# Designing a minibinder against ribosomal protein bS20

A surface rich in arginine, lysine, asparagine and histidine poses a hard chemical problem. These side chains are comfortable in water, so a binder must repay the cost of displacing that water with well-placed contacts of its own. The target here, bacterial small ribosomal subunit protein bS20, presents such a surface, mostly on helices.

Target sequence: MAHSKQAKKRVRQNEEHRLHNKSLRSSMKTAIRKVNEAIKASDAEAAKAALPLAMKRIDKCAKTNIVHPNNAARKKSKLAKSVSRLGD

The starting design is a 79-residue helical minibinder that the model cannot place on the target with confidence.

Starting sequence: DEERFDYLAFRLYVLRQRIAAMPLSPAVRRRLRRLIDYVAMRLDEYDDAPSDETFERIKAALDRIARILREEEERQARQ

In silico complex, binder last:
């Protein structure tokens, strides 16, 4: 428990930041899931349509340090390959 | 596992804030940056494929970062 006004303000700001980052991460996961669901349904049009938003959300999480840039690159590469192979 | 991920991610966030606020030598900053990168990469792996082993490895690395910062704070207080 914080004992001063400044400490209580810091605790609140940290919690707000945690919740915001959780929301960004959730949005990224949802966008990725929509691409993967389209792939499982063998729906190439839906997969291609969903891919740009997923890429944008992954980049947002990398910009905000939610996802390490190397892991973001891996996530994007995996999705692009999966969508490309669906066309095969 | 959402709760465990949130716990680890929050610890990492707080430690990053402490590192940014503290006057640290370049050598200490490089050491901490390597550990931060390790944690960040393993945390994303945990998010994709949770396991107790990965959780404990991340926790141990976070504990090590906290220990390095505590030792540095104590050393600076003695100076």

All structures and outcomes are computed, and experiments might show something different. Each design is made from, and compared with, the current lead, which at first is the starting sequence.

## D44E/D47S

D44E/D47S, in the binder's second helix, is a poorer predicted binder than the start. One mutation lengthens an acid and the other removes a negative charge. Neither sequence has a reliable placement, so contacts cannot explain the decline.

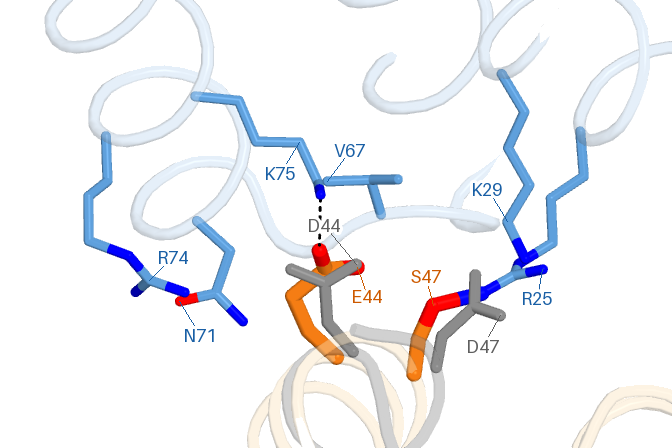
D44E/D47S near target R25, K29, N71 and R74, with old side chains in gray, new ones in orange and target residues in blue. Throughout, dashed lines are the polar contacts of just the one model drawn; the description keeps to bonds found in a majority of the models.

## E2A/D44M

Combining E2A in helix 1 with D44M in helix 2 also gives a poorer predicted binder. Losing two acids may weaken attraction to a basic target, but the binding mode remains too uncertain to tell.

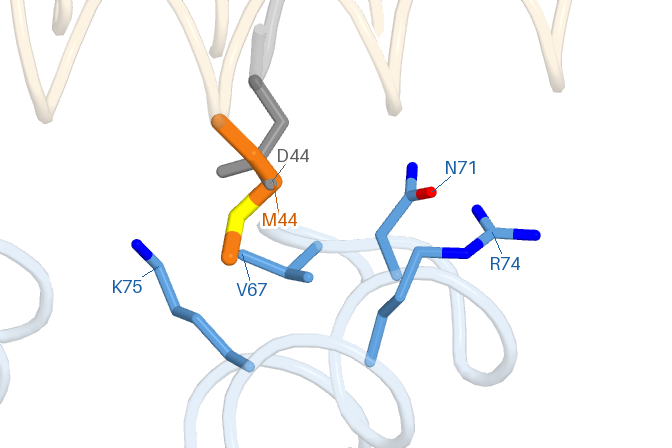
D44M with target V67, N71, R74 and K75.

## D6E/M41L

D6E/M41L leaves predicted binding about the same. Both mutations are conservative, keeping an acid in helix 1 and a hydrophobic residue in helix 2. The complex is still ill defined, and the start remains the lead.

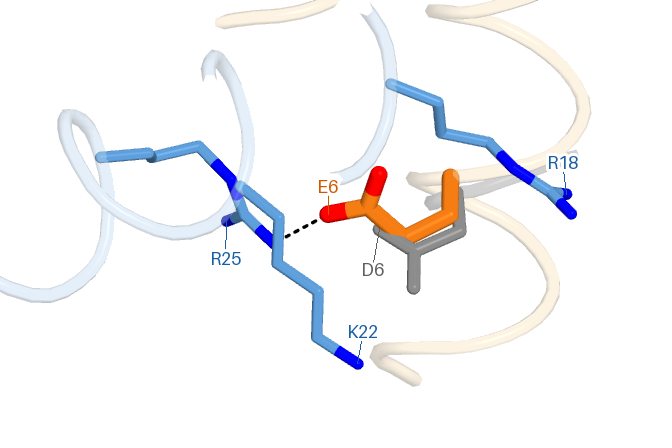
D6E with target R18, K22 and R25.

## Y13E/E45L

Y13E/E45L is a poorer predicted binder. Helix 1 exchanges an aromatic ring for an acid, and helix 2 an acid for a hydrocarbon, with no dependable contacts to show which matters.

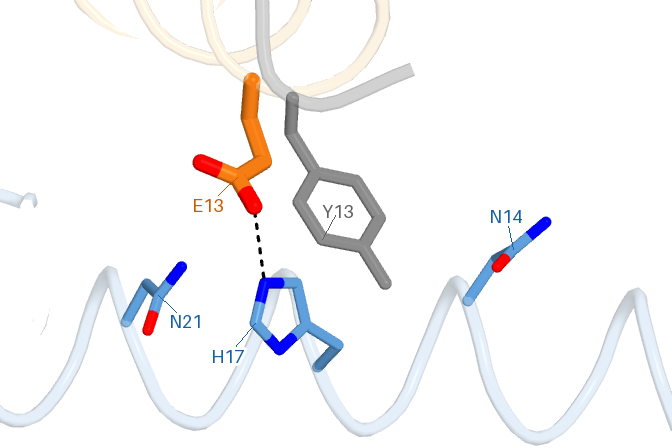
Y13E with target N14, H17 and N21.

## Y13L

Y13L alone makes a better predicted binder and becomes the current lead. The model now places the binder confidently, with L13 resting against target H17. A histidine ring offers a flat face for nonpolar contact, and leucine plausibly fits there more easily than the larger tyrosine.

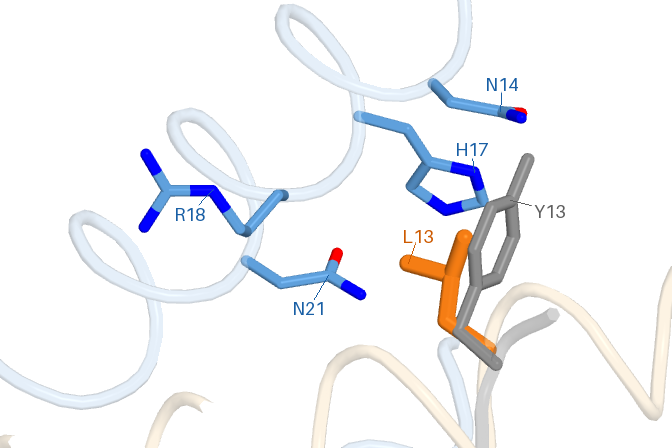
Y13L with target N14, H17, R18 and N21.

## V14I/D44G

Adding V14I/D44G yields a better predicted binder, and both mutations are carried forward. In helix 1, V14 only grazes target N14, whereas isoleucine, one carbon larger, settles against it. In helix 2, D44 contacts target V67 and N71 and hydrogen-bonds to N71 and the H68 backbone; glycine keeps only a faint contact with N71.

Elsewhere, binder E2 gains a salt bridge to target K29, and binder M41 meets target N70. Removing the aspartate may let the helices seat differently, although the two mutations' contributions cannot be separated.

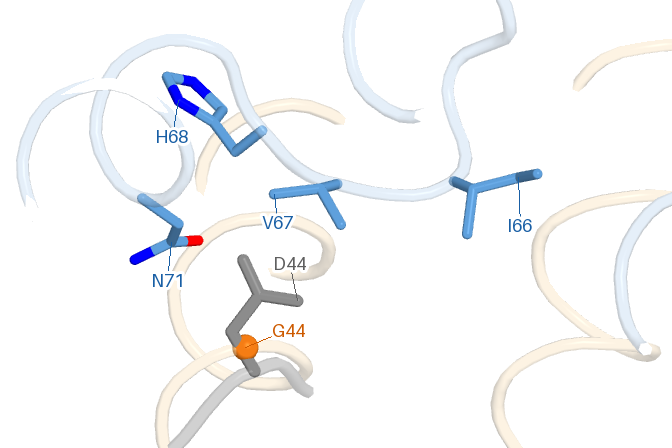
D44G with target I66, V67, H68 and N71.

## I14H/A40H

I14H/A40H is a much poorer predicted binder. In the lead, I14 lies against target N14, and A40 of helix 2 against target H68. With polar rings at both positions, the placement becomes unreliable, perhaps because one or both crowd a close fit.

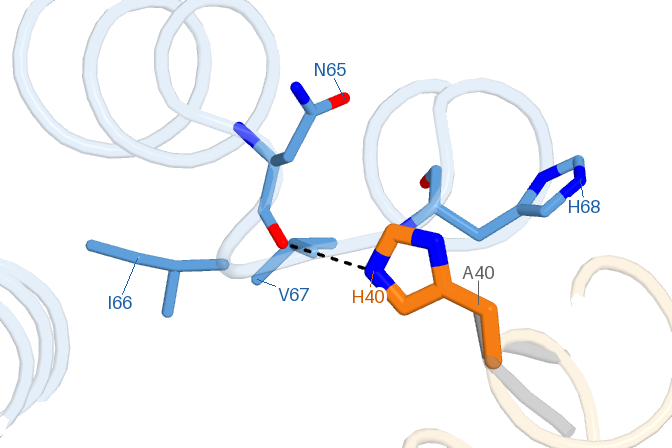
A40H with target N65, I66, V67 and H68.

## D6S/F10Q

Mutating helix 1 with D6S/F10Q gives a far poorer predicted binder. In the lead, D6 forms a salt bridge with target K22, and F10 covers target N14 and R18. The design gives up both the charge and the ring, and no longer docks convincingly.

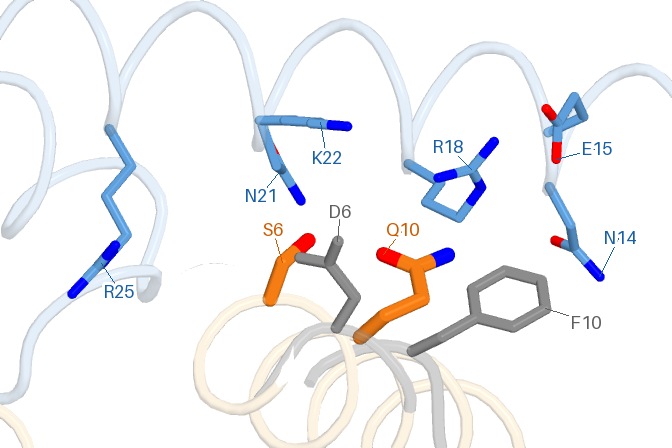
D6S/F10Q with target N14, R18, K22 and R25.

## F10Q

F10Q by itself is also a much poorer predicted binder. Glutamine still reaches target R18 but loses N14, and binder I14 loses its contact with N14 too. The broad phenyl ring, well suited to lying against amide and guanidinium groups, appears to support the neighboring packing. This mutation could account for the previous result, leaving the cost of D6S unknown.

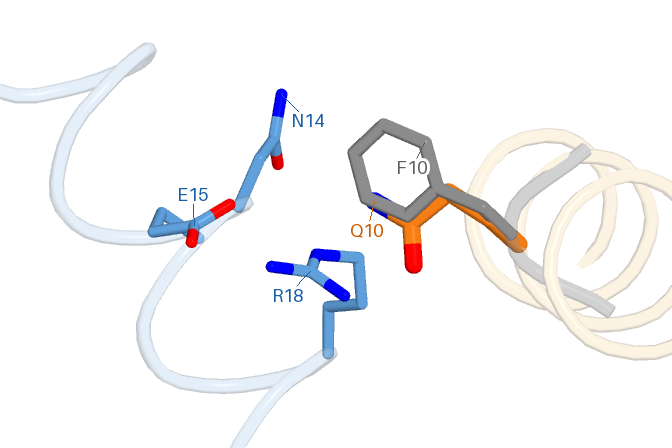
F10Q with target N14, E15 and R18.

## M41E

With M41E, predicted binding is essentially unchanged, and the lead keeps methionine. Glutamate preserves the contacts with target H68 and N70 while adding a hydrogen bond to N70 and a salt bridge to R74. The cost of taking a carboxylate out of water may cancel these gains.

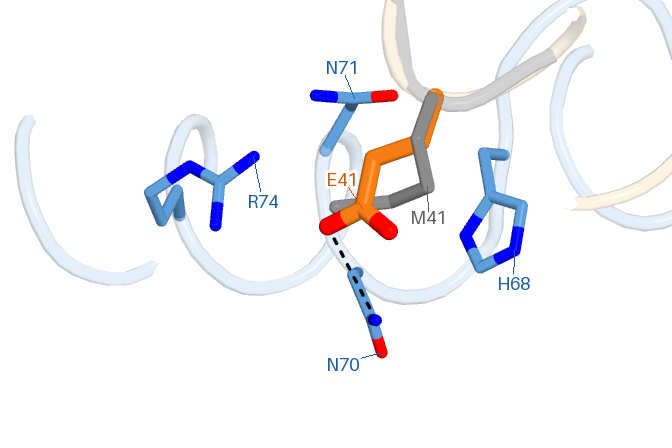
M41E with target H68, N70, N71 and R74.

## F10Q/M41D

F10Q/M41D is a far poorer predicted binder, with no trustworthy placement. Aspartate may be too short to replace methionine against target H68 and N70. However, F10Q is already damaging alone, so little can be concluded about M41D.

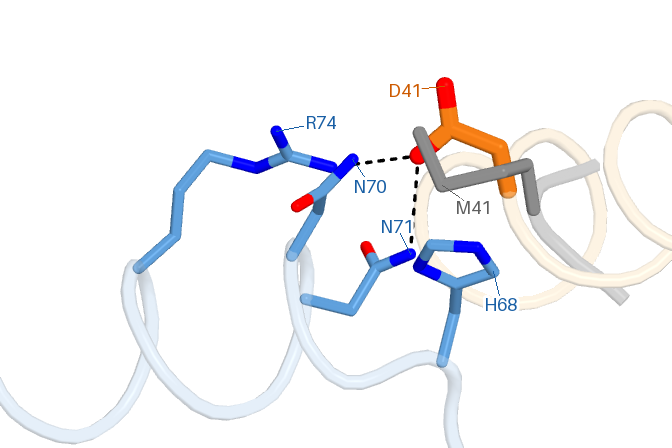
M41D with target H68, N70, N71 and R74.

## F5I/D47Q

F5I/D47Q produces a poorer predicted binder. In helix 1, isoleucine retains the contact that F5 makes with target R25. In helix 2, D47 forms salt bridges with target R25 and K29, while neutral glutamine merely brushes R25. Binder Q17 also loses its hydrogen bond to target H17. The missing charge is a likely cause, though F5I may contribute.

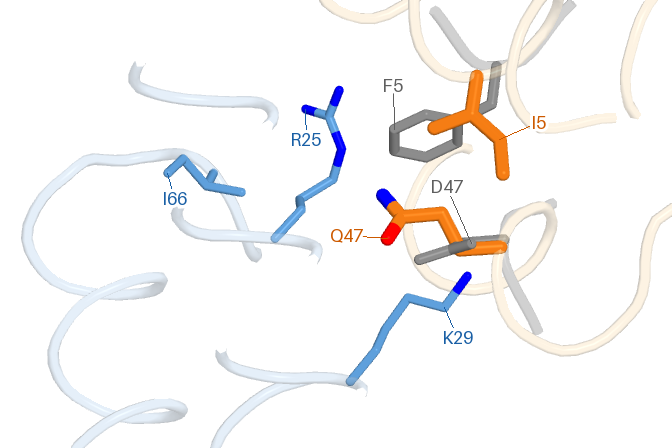
F5I/D47Q with target R25, K29 and I66.

## D37E/A40R

The helix 2 pair D37E/A40R is a much poorer predicted binder. E37 keeps the aspartate's hydrogen bond to target H68 but not its packing. R40 still contacts H68 and adds a hydrogen bond to target N65. Meanwhile, binder R16 loses contact with N65, and binder Q17 loses its bond to target H17. The longer side chains may be displacing helix 1, at a cost the new bond does not repay.

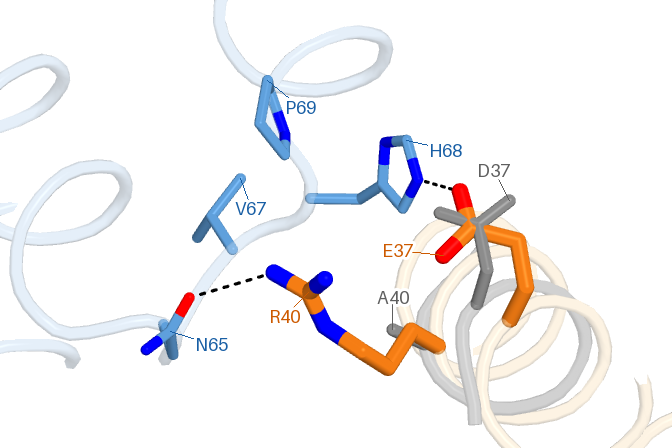
D37E/A40R with target N65, V67, H68 and P69.

## L13V/R16I

L13V/R16I, in helix 1, makes a far poorer predicted binder whose position is uncertain. In the lead, L13 meets target H17 and R16 lies along target N65. Both replacements are shorter and β-branched, so they may fall short of these partners or suit the helix less well.

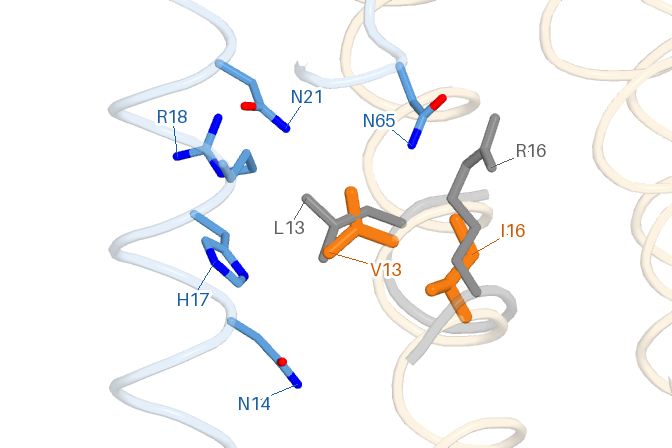
L13V/R16I with target H17, R18, N21 and N65.

## L13N/A40L

L13N/A40L is likewise a much poorer predicted binder and loses its defined binding mode. Asparagine brings a polar amide to the position facing target H17, while leucine adds bulk where alanine meets target H68. Either could be responsible.

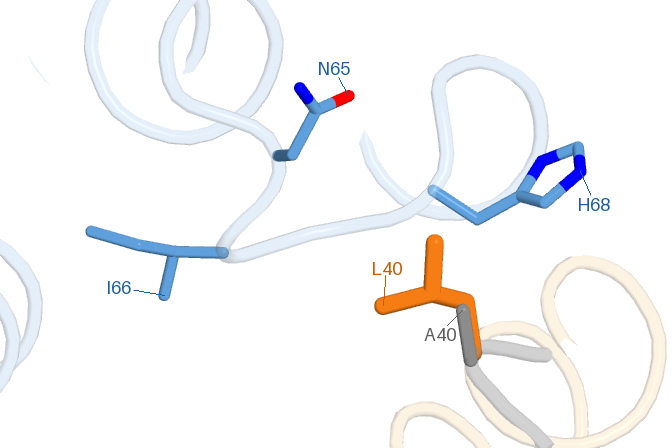
A40L with target N65, I66 and H68.

## E2D/F5K

At the start of helix 1, E2D/F5K gives a far poorer predicted binder that cannot be reliably positioned. In the lead, E2 pairs with target R25 and K29, and F5 leans on R25. Aspartate has less reach, and lysine puts a positive charge beside a basic patch, so both may disturb the same site.

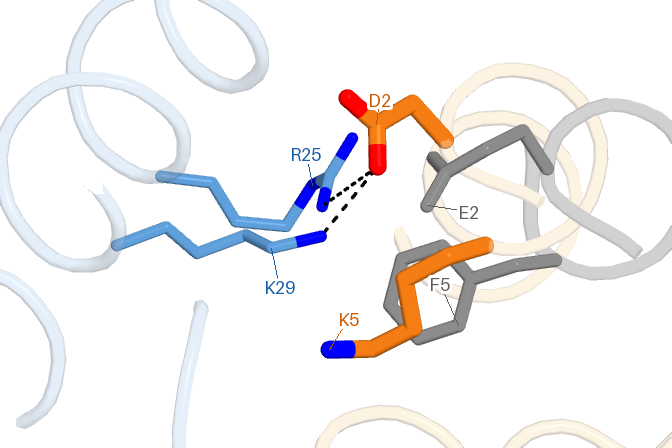
E2D/F5K with target R25 and K29.

## M41E/E45D

M41E/E45D is a better predicted binder and takes over as the current lead. E41 keeps methionine's contacts with target H68 and N70 and hydrogen-bonds to N70. One turn along helix 2, E45 has no consistent partner, but D45 forms a hydrogen bond to target N71 and a salt bridge to R74.

Since M41E alone changes little, the gain points to E45D, possibly in cooperation with E41. The shorter acid may hold its carboxylate in a better position, with less flexibility to lose on binding.

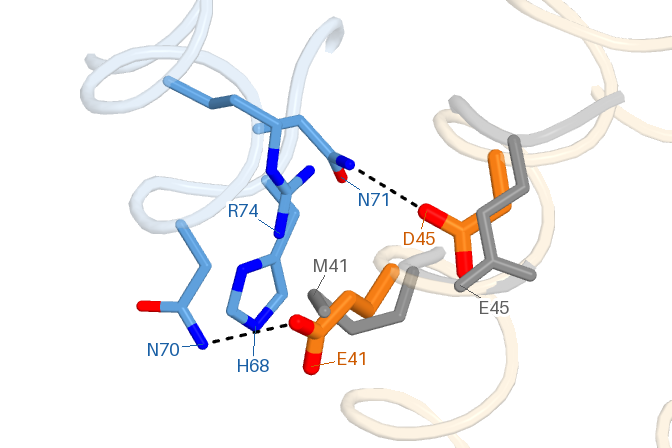
M41E/E45D with target H68, N70, N71 and R74.

## E3A/M22L

E3A/M22L makes no appreciable difference to predicted binding and is not kept. Neither position 3 in helix 1 nor position 22 in the loop makes lasting contact with the target, before or after mutation. Binder E41 gains a salt bridge to target R74, without evident benefit.

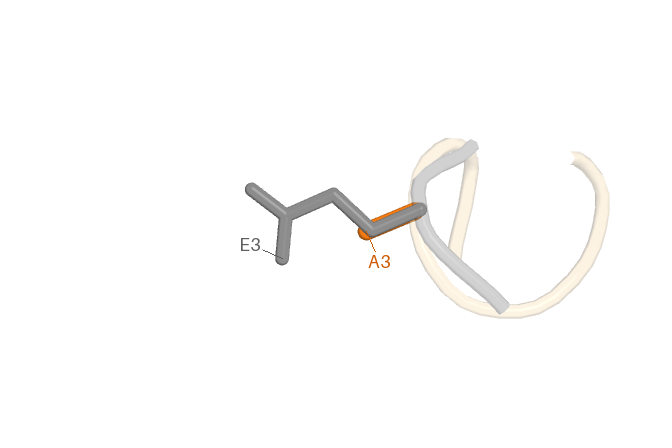
E3A, with no target residue close enough to be drawn.

## What the target asks of a binder

The best design overall carries Y13L/V14I/M41E/D44G/E45D. It is a far better predicted binder than the start, and its interface is modelled with confidence.

Final sequence: DEERFDYLAFRLLILRQRIAAMPLSPAVRRRLRRLIDYVAERLGDYDDAPSDETFERIKAALDRIARILREEEERQARQ

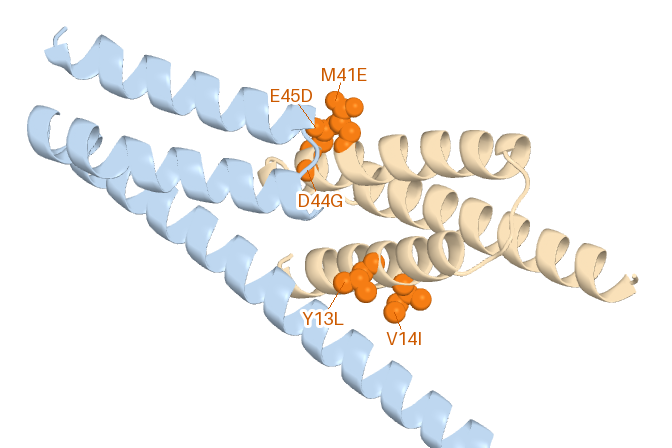
The final complex, with the target in pale blue, the binder in pale orange and side chains that differ from the start as orange spheres.

The predictions favor a hydrophobic patch on binder helix 1: aromatic F10 against target N14 and R18, L13 against H17, and I14 against N14. The evidence is most direct at positions 10 and 13, where single mutations were tested. Binder F5, R16 and Q17 extend this face to target R25, N65 and H17, respectively.

Around this patch, the favored design places acids opposite the target's basic residues. Binder E2 and D47 share R25 and K29, D6 pairs with K22, D45 with R74, and D48 with K75. Length appears to matter as well as charge, with aspartate preferred at 45. Near target H68, N70 and N71, the predictions favor retaining binder D37, a small residue at 40 and glycine at 44, while 41 accepts methionine or glutamate.

The predictions argue against replacing the ring at 10 with a polar amide. Less certainly, because the mutations came in pairs, they disfavor polar or shorter residues at 13, bulk at 40, and lost acids or added positive charge near target R25 and K29.